Tuning an antibody Fv against a Bacteroidota DUF3343 protein

The starting design was an antibody Fv with no well-defined modelled position on its target, a DUF3343 domain-containing protein from Bacteroidota. All structures and binding effects described here were computed, and only experiments could confirm them.

Target sequence: MEERRVFLFRNIHNVIQGEKAILEKGYWYQIIPVPSNISSECGMCIHIKENDYKFVKHLLETKGIAHSIEII

Starting heavy and light chains: VH: QVQLVQSGAEVKKPGSSVKVSCRASGGSSSNYRYSWVRQAPGQGLEWMGGILPIYDVTHYAQKFQGRVTITADASTSTAYMELSSLRSEDTAVYYCARNPDPFSFLYSGNDRFLYYWGQGTLVTVSS VL: AIRMTQSPSSVSASVGDRVTITCRASQSIFSYLAWYQQKPGKAPKLLIYSASSLESGVPSRFSGSGSGTDFTLTISSLQPEDFATYYCQQYYNVVLTFGPGTKVDIK

Folding the sequences together gives this model.
Amino acid sequence: MEERRVFLFRNIHNVIQGEKAILEKGYWYQIIPVPSNISSECGMCIHIKENDYKFVKHLLETKGIAHSIEII
Amino acid sequence: QVQLVQSGAEVKKPGSSVKVSCRASGGSSSNYRYSWVRQAPGQGLEWMGGILPIYDVTHYAQKFQGRVTITADASTSTAYMELSSLRSEDTAVYYCARNPDPFSFLYSGNDRFLYYWGQGTLVTVSS
Amino acid sequence: AIRMTQSPSSVSASVGDRVTITCRASQSIFSYLAWYQQKPGKAPKLLIYSASSLESGVPSRFSGSGSGTDFTLTISSLQPEDFATYYCQQYYNVVLTFGPGTKVDIK
Repeated sequence: MEERRVFLFRNIHNVIQGEKAILEKGYWYQIIPVPSNISSECGMCIHIKENDYKFVKHLLETKGIAHSIEII
Repeated sequence: QVQLVQSGAEVKKPGSSVKVSCRASGGSSSNYRYSWVRQAPGQGLEWMGGILPIYDVTHYAQKFQGRVTITADASTSTAYMELSSLRSEDTAVYYCARNPDPFSFLYSGNDRFLYYWGQGTLVTVSS
Repeated sequence: AIRMTQSPSSVSASVGDRVTITCRASQSIFSYLAWYQQKPGKAPKLLIYSASSLESGVPSRFSGSGSGTDFTLTISSLQPEDFATYYCQQYYNVVLTFGPGTKVDIK
């Protein structure tokens, strides 16, 4: 089973803010449903390539976009 | 079924600008990225840039940076491409194209392939 | 920008021949590759997405394979209506790039 690095958000508004920031920088991403075994306030998360996730983490921190990170 | 309808052919002089429009009809959402692709006579396809109207996010191919401006009006489902400082080598057919419909109102960034294509707009640059 | 190359630049083939076109990316694009067919005077038409997924309505004689940097479009039995130019295109990056095209001529 291949592990996927995902960013979790509190609500859809934060997912939209995250997507916009990630897209502006041109990172690969995929918006996917949060798996049922993960407790989350929002049902959608953003899958980022493992090689990119630390840069995306820094990007979101710089823009003040609240998030958490999981491996699924 | 989505249709992309572009404005008509244009003849331009060197040094001028051209603005081509692309109106989408038949869709249910404005969560789409519009791309502009050109093709000079006898040549291949060349991506110029694109815009995701809901976020007003643009990206341009480096070759066209500074000469191309891509805009959109999400309320009318219309995208625009303006190319300035025209030269004879800008003679080409200009296509608008769009990604497939997303499964939700959120933009799905993985499906950037060009599913819907406009009919093309011939721009001829001659003195 | 991710550079895309195609081989051959052109091919002449007979009806019924197997035609293979290759596409190479300058860096891994995983499977984010599309193939398009373009006939003279017409807009391009999507044939394949995700490297190997055949678009609805496209004849089964078309197939795609590959991942990473090396990709192949195959026409298993060339038909007269397959006279066209074929382009690969990466969509891994937000800045899209096309291959230079492969012209397929029917003898």

Residues are numbered sequentially along each chain, without an antibody numbering scheme. Each step altered the best design so far, called the reference, and was compared with it.

Step 1 made the heavy-chain substitution G109D in CDR-H3, where the glycine had no assignable contacts. Association with the target was predicted to be less favorable than for the reference. The variant also lacked a settled pose, so contacts offered no explanation, and it was dropped.

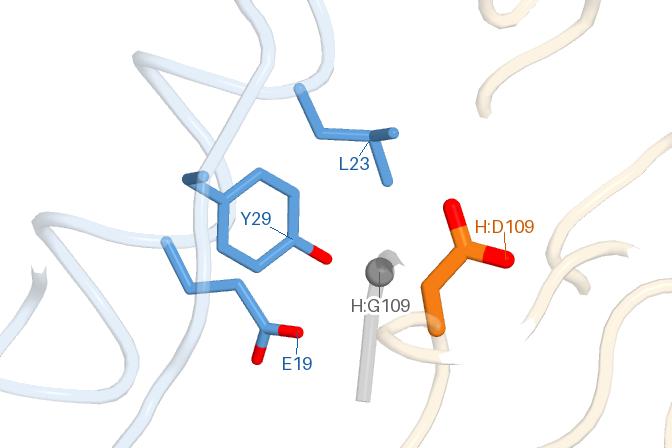
Heavy-chain G109D with target E19, L23 and Y29, showing the old side chain in gray, the new one in orange and the target in blue. The close-ups each come from a single predicted structure, whose polar contacts are dashed; some don't hold up in repeat predictions, and the text doesn't count them.

Step 2 changed the next residue, which likewise had no defined partner, with heavy-chain N110G. Predicted affinity improved greatly, and this design became the reference. G110 formed a backbone-to-backbone hydrogen bond with target Y29. Glycine can adopt backbone angles that are difficult for other residues, which may have let the loop lie against the target's main chain.

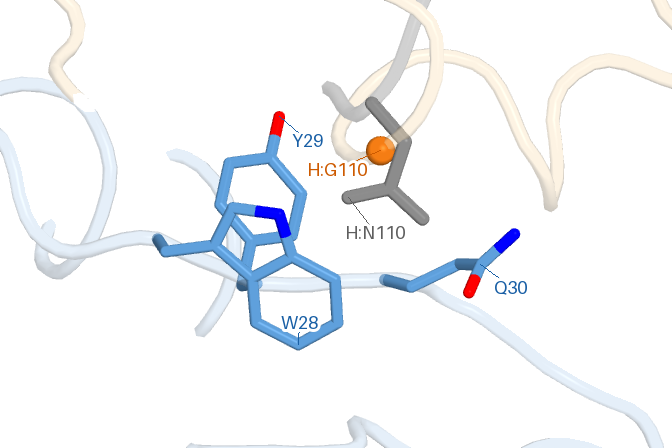
Heavy-chain N110G with target W28, Y29 and Q30.

Step 3 introduced heavy-chain S108I, replacing a CDR-H3 serine that grazed target E19 and Y29. Modelled binding was greatly weakened, and serine stayed. The variant had no reliable pose. A branched side chain may have disturbed the loop as it was then arranged, though those faint contacts did not establish a cause.

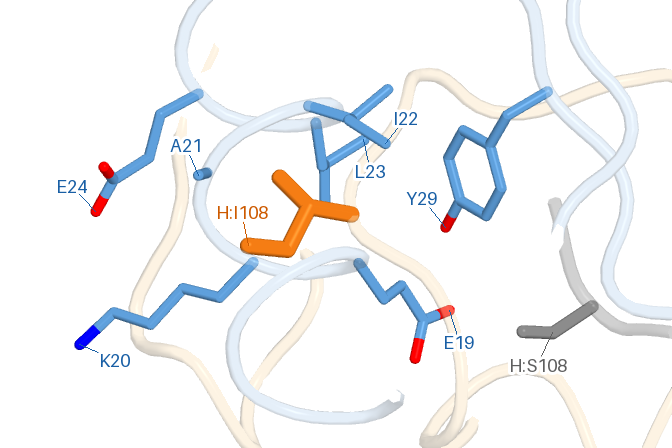
Heavy-chain S108I overlaid on the reference pose, with target residues including E19, L23 and Y29.

Step 4 combined heavy-chain L52F and V57P with light-chain Y32S. In CDR-H2, L52 lay against target L23, and V57 against target L23 and E24. In CDR-L1, Y32 rested on target W28 and K49 and hydrogen-bonded to the lysine. The modelled interface was far poorer than the reference's, and the set was discarded. No clear pose remained. Added bulk, a proline-constrained backbone or the missing aromatic ring could each have contributed.

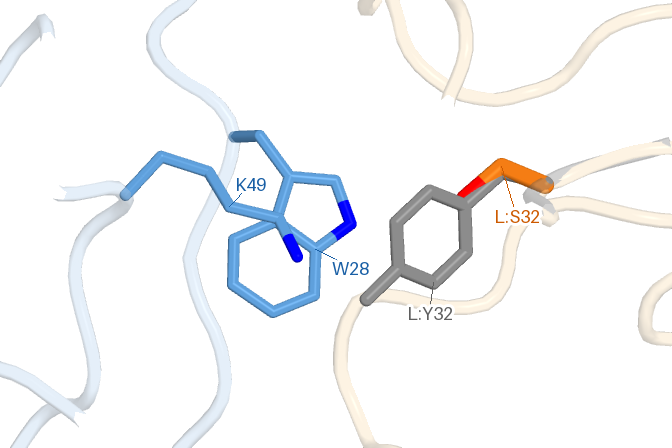
Light-chain Y32S overlaid on the reference pose, with target W28 and K49.

Step 5 returned to heavy-chain G109D, now with G110 beside it and the old glycine just brushing target Y29. The binder was predicted to hold the target much more loosely than the reference did, so G109 stayed. The pose became uncertain. Aspartate may have been ill suited to a loop lying near the negatively charged target E19.

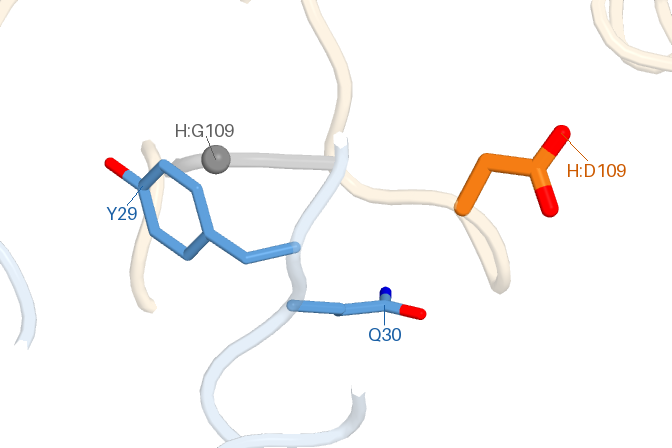
Heavy-chain G109D overlaid on the reference pose, with target Y29 and Q30.

Step 6 made light-chain Y32N alone, replacing the tyrosine that contacted target W28 and hydrogen-bonded to target K49. In the prediction, this seemed to hurt binding severely, and it was not kept. The variant found no definite placement. Asparagine can form hydrogen bonds, but it probably offered too little nonpolar surface to the tryptophan.

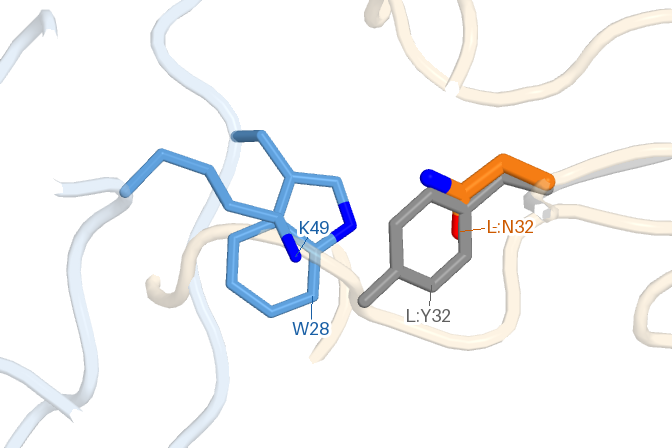
Light-chain Y32N overlaid on the reference pose, with target W28 and K49.

Step 7 joined heavy-chain L52I and S108I with light-chain Y32L. The old residues met target L23, the fringes of E19 and Y29, and the W28 and K49 patch, respectively. Predicted association was strongly disfavored relative to the reference, which stayed in place. The pose was unresolved. S108I had already been costly alone on this reference, so the result said little about the other substitutions.

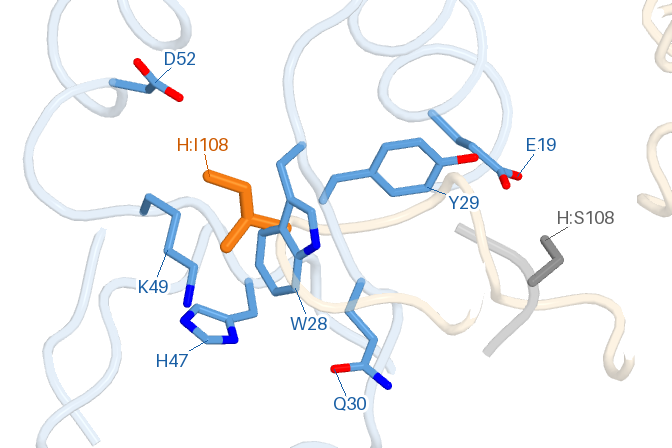
Heavy-chain S108I overlaid on the reference pose, with target residues including E19, Y29 and Q30.

Step 8 paired heavy-chain G109K with light-chain Y32V. The glycine only skimmed target Y29, while the tyrosine lay on target W28 and bonded to K49. Computed affinity improved, and both substitutions entered the reference.

Heavy-chain K109 formed a salt bridge with target E19, leaned on target I31 and made a backbone-to-backbone hydrogen bond with that strand residue. Light-chain V32 kept the W28 contact but gave up K49. Nearby, light-chain F30 gained contact with target N51, and light-chain Y92 a hydrogen bond to target D52. Lysine's positive tip and long nonpolar stem plausibly suited the glutamate and isoleucine, but the gain belonged to the pair.

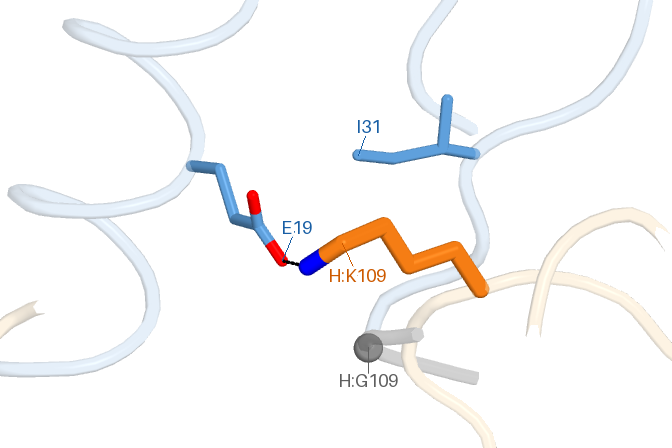
Heavy-chain G109K with target E19 and I31, the earlier binder overlaid on the variant's pose.

Step 9 made heavy-chain D111G and R112K in CDR-H3. D111 sat against target Q30 and hydrogen-bonded to it, while R112 lightly touched the target loop of G26, Y27 and W28. With these introduced, modelled binding was much weaker, and neither was retained. No dependable pose emerged. Losing the Q30 bond and placing a second glycine beside G110 may have loosened the loop, although R112K could have shared the blame.

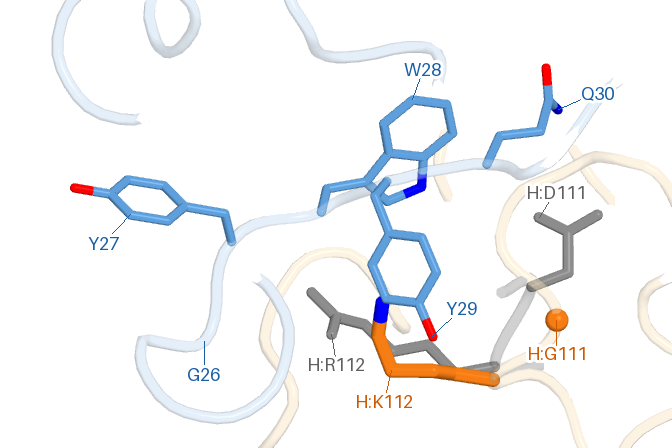
Heavy-chain D111G and R112K with the target segment from G26 to Q30.

Step 10 changed only the arginine that skirted target G26, Y27 and W28, with heavy-chain R112D. The computed interface was worse than that of the reference, so arginine stayed. D112 made no lasting contact with the target. The shorter side chain probably could not reach, and it also put a negative charge next to heavy-chain D111.

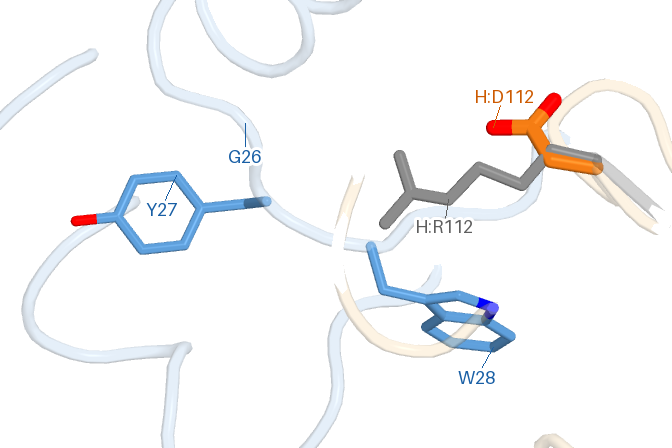
Heavy-chain R112D with target G26, Y27 and W28.

Step 11 introduced heavy-chain K109D, replacing the lysine that paired with target E19 and lay along target I31. The predicted hold on the target was far looser than the reference's, and lysine was retained. The variant had no settled orientation. The substitution removed the salt bridge and presumably set like charges near each other, in keeping with both earlier aspartate results at this position.

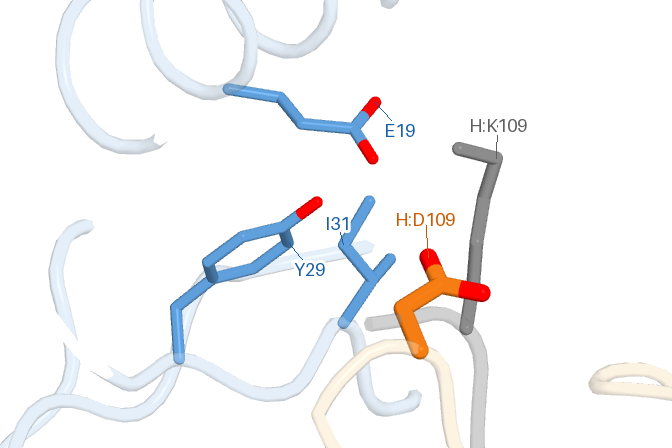
Heavy-chain K109D with target E19, Y29 and I31.

Step 12 combined heavy-chain R33S and V57I with light-chain Y92I. R33, in CDR-H1, grazed target L23 and Y29, and V57 rested on target L23 and E24. Y92, in CDR-L3, lay against target W28 and K49 and hydrogen-bonded to target D52. The combination appeared very damaging to modelled binding and was set aside. Its pose was undetermined. Isoleucine lacks the ring and hydroxyl of Y92, a plausible cost, but that substitution was never isolated.

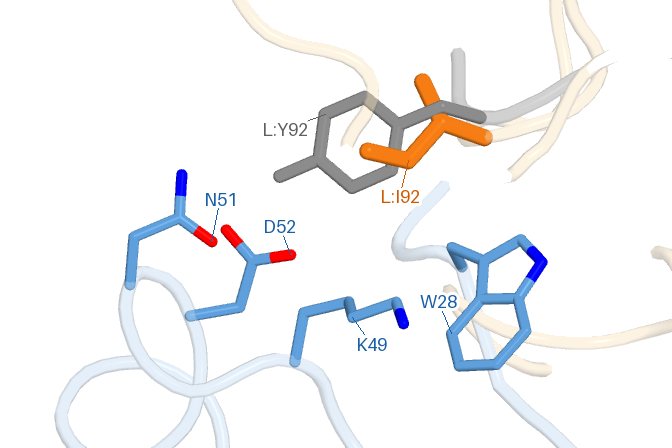
Light-chain Y92I overlaid on the reference pose, with target W28, K49, N51 and D52.

Step 13 made heavy-chain S108I and K109D together. The serine by then rested on target Q30, and the lysine engaged target E19 and I31. Association was predicted to be far less favorable than for the reference, and both were dropped. No clear pose was found. K109D alone had done similar harm, so the effect of isoleucine here remained unknown.

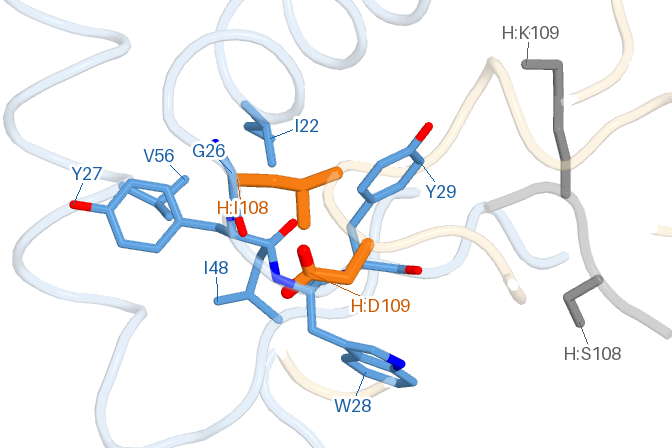
Heavy-chain S108I and K109D overlaid on the reference pose, with target residues including Y27, W28 and Y29.

Step 14 made heavy-chain L52I alone, at the leucine lying against target L23. Predicted affinity was about the same, and the reference was left as it was. I52 still met L23, as might be expected of a similarly sized hydrophobic residue. However, heavy-chain Y55 lost its packing with target I16 and E19, and heavy-chain H59 lost its hydrogen bond to the L23 backbone. The contacts did not explain why those losses mattered so little.

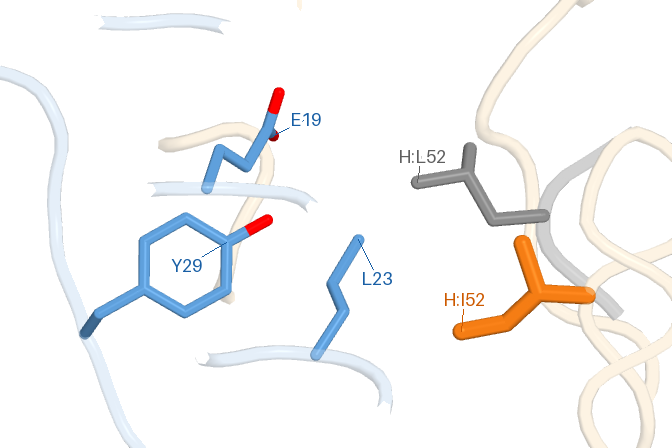
Heavy-chain L52I with target E19, L23 and Y29.

Step 15 paired heavy-chain L52W and Y55I in CDR-H2. L52 touched target L23, while Y55 spread across I16, E19 and K20 on the same target helix and hydrogen-bonded to E19. With this pair, computed binding weakened sharply, and the reference was kept. The variant could not be placed reliably. Tryptophan may have crowded the helix, or isoleucine may have been unable to replace the tyrosine's broad face and hydroxyl.

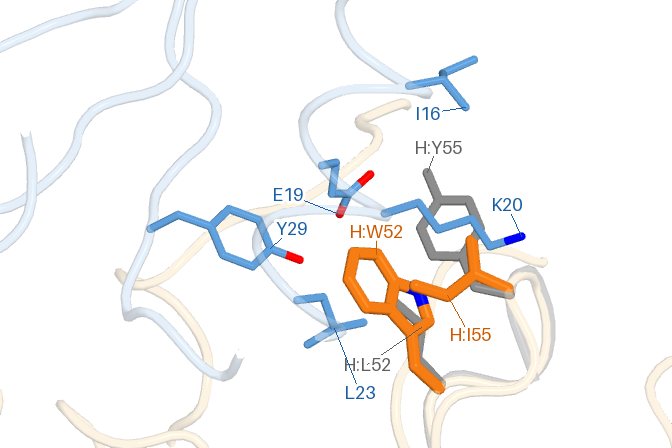
Heavy-chain L52W and Y55I overlaid on the reference pose, with target I16, E19, K20, L23 and Y29.

Step 16 combined heavy-chain Y32V and S108I with light-chain F30Y. Heavy-chain Y32, in CDR-H1, had no persistent target contact, and S108 rested on target Q30. F30, in CDR-L1, lay against target K49 and N51. The modelled interface was better than the reference's, and all three substitutions were carried forward.

Heavy-chain V32 still had no steady partner, and I108 kept the Q30 contact. Light-chain Y30 preserved the ring's packing and added hydrogen bonds to the side chain and backbone of target N51. Its hydroxyl offered a likely explanation, though no variant tested it alone. S108I, costly in step 3, was accommodated here, suggesting that its effect depended on the surrounding residues.

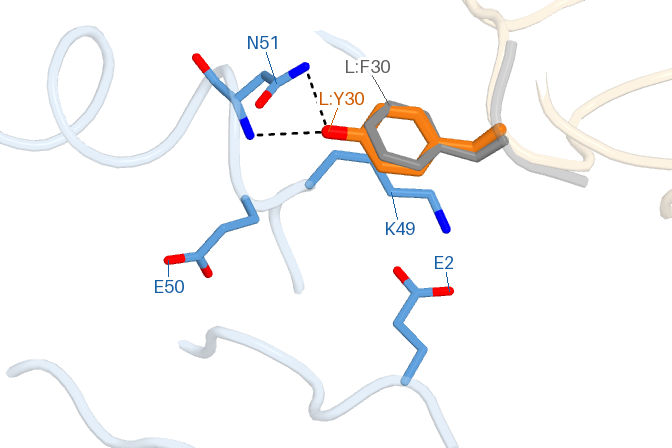
Light-chain F30Y with target E2, K49, E50 and N51.

That design was the best overall, with a confidently modelled interface and far better predicted binding than the start. It carried heavy-chain Y32V, S108I, G109K and N110G, and light-chain F30Y and Y32V.

Final heavy and light chains: VH: QVQLVQSGAEVKKPGSSVKVSCRASGGSSSNVRYSWVRQAPGQGLEWMGGILPIYDVTHYAQKFQGRVTITADASTSTAYMELSSLRSEDTAVYYCARNPDPFSFLYIKGDRFLYYWGQGTLVTVSS VL: AIRMTQSPSSVSASVGDRVTITCRASQSIYSVLAWYQQKPGKAPKLLIYSASSLESGVPSRFSGSGSGTDFTLTISSLQPEDFATYYCQQYYNVVLTFGPGTKVDIK

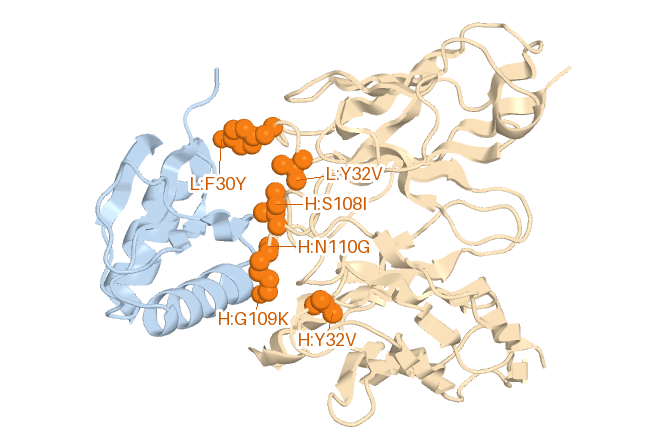
The final complex, with the target in pale blue, the binder in pale orange and side chains that differ from the start as orange spheres.

Against this target, the predictions favored a heavy-chain CDR-H3 with lysine at 109, reaching target E19 and I31, and flexible glycine at 110, the clearest single gain. Beside them, the favored design had I108 and D111 on target Q30, and R112 bonding to the target G26 backbone. On the target helix, it used medium-sized hydrophobic residues at heavy-chain 52 and 57 around L23, tyrosine at 55 across I16, E19 and K20, and H59 bonding to the L23 backbone. In the light chain, the predictions favored a nonpolar surface at 32 against target W28 and tyrosines at 30 and 92 reaching target N51 and D52, with V94 resting on target G26.

The predictions most clearly disfavored aspartate at heavy-chain 109 or 112 and asparagine at light-chain 32. Large aromatics at heavy-chain 52, and removal of heavy-chain Y55, heavy-chain D111 or light-chain Y92, also fared poorly, but were only ever examined in combinations.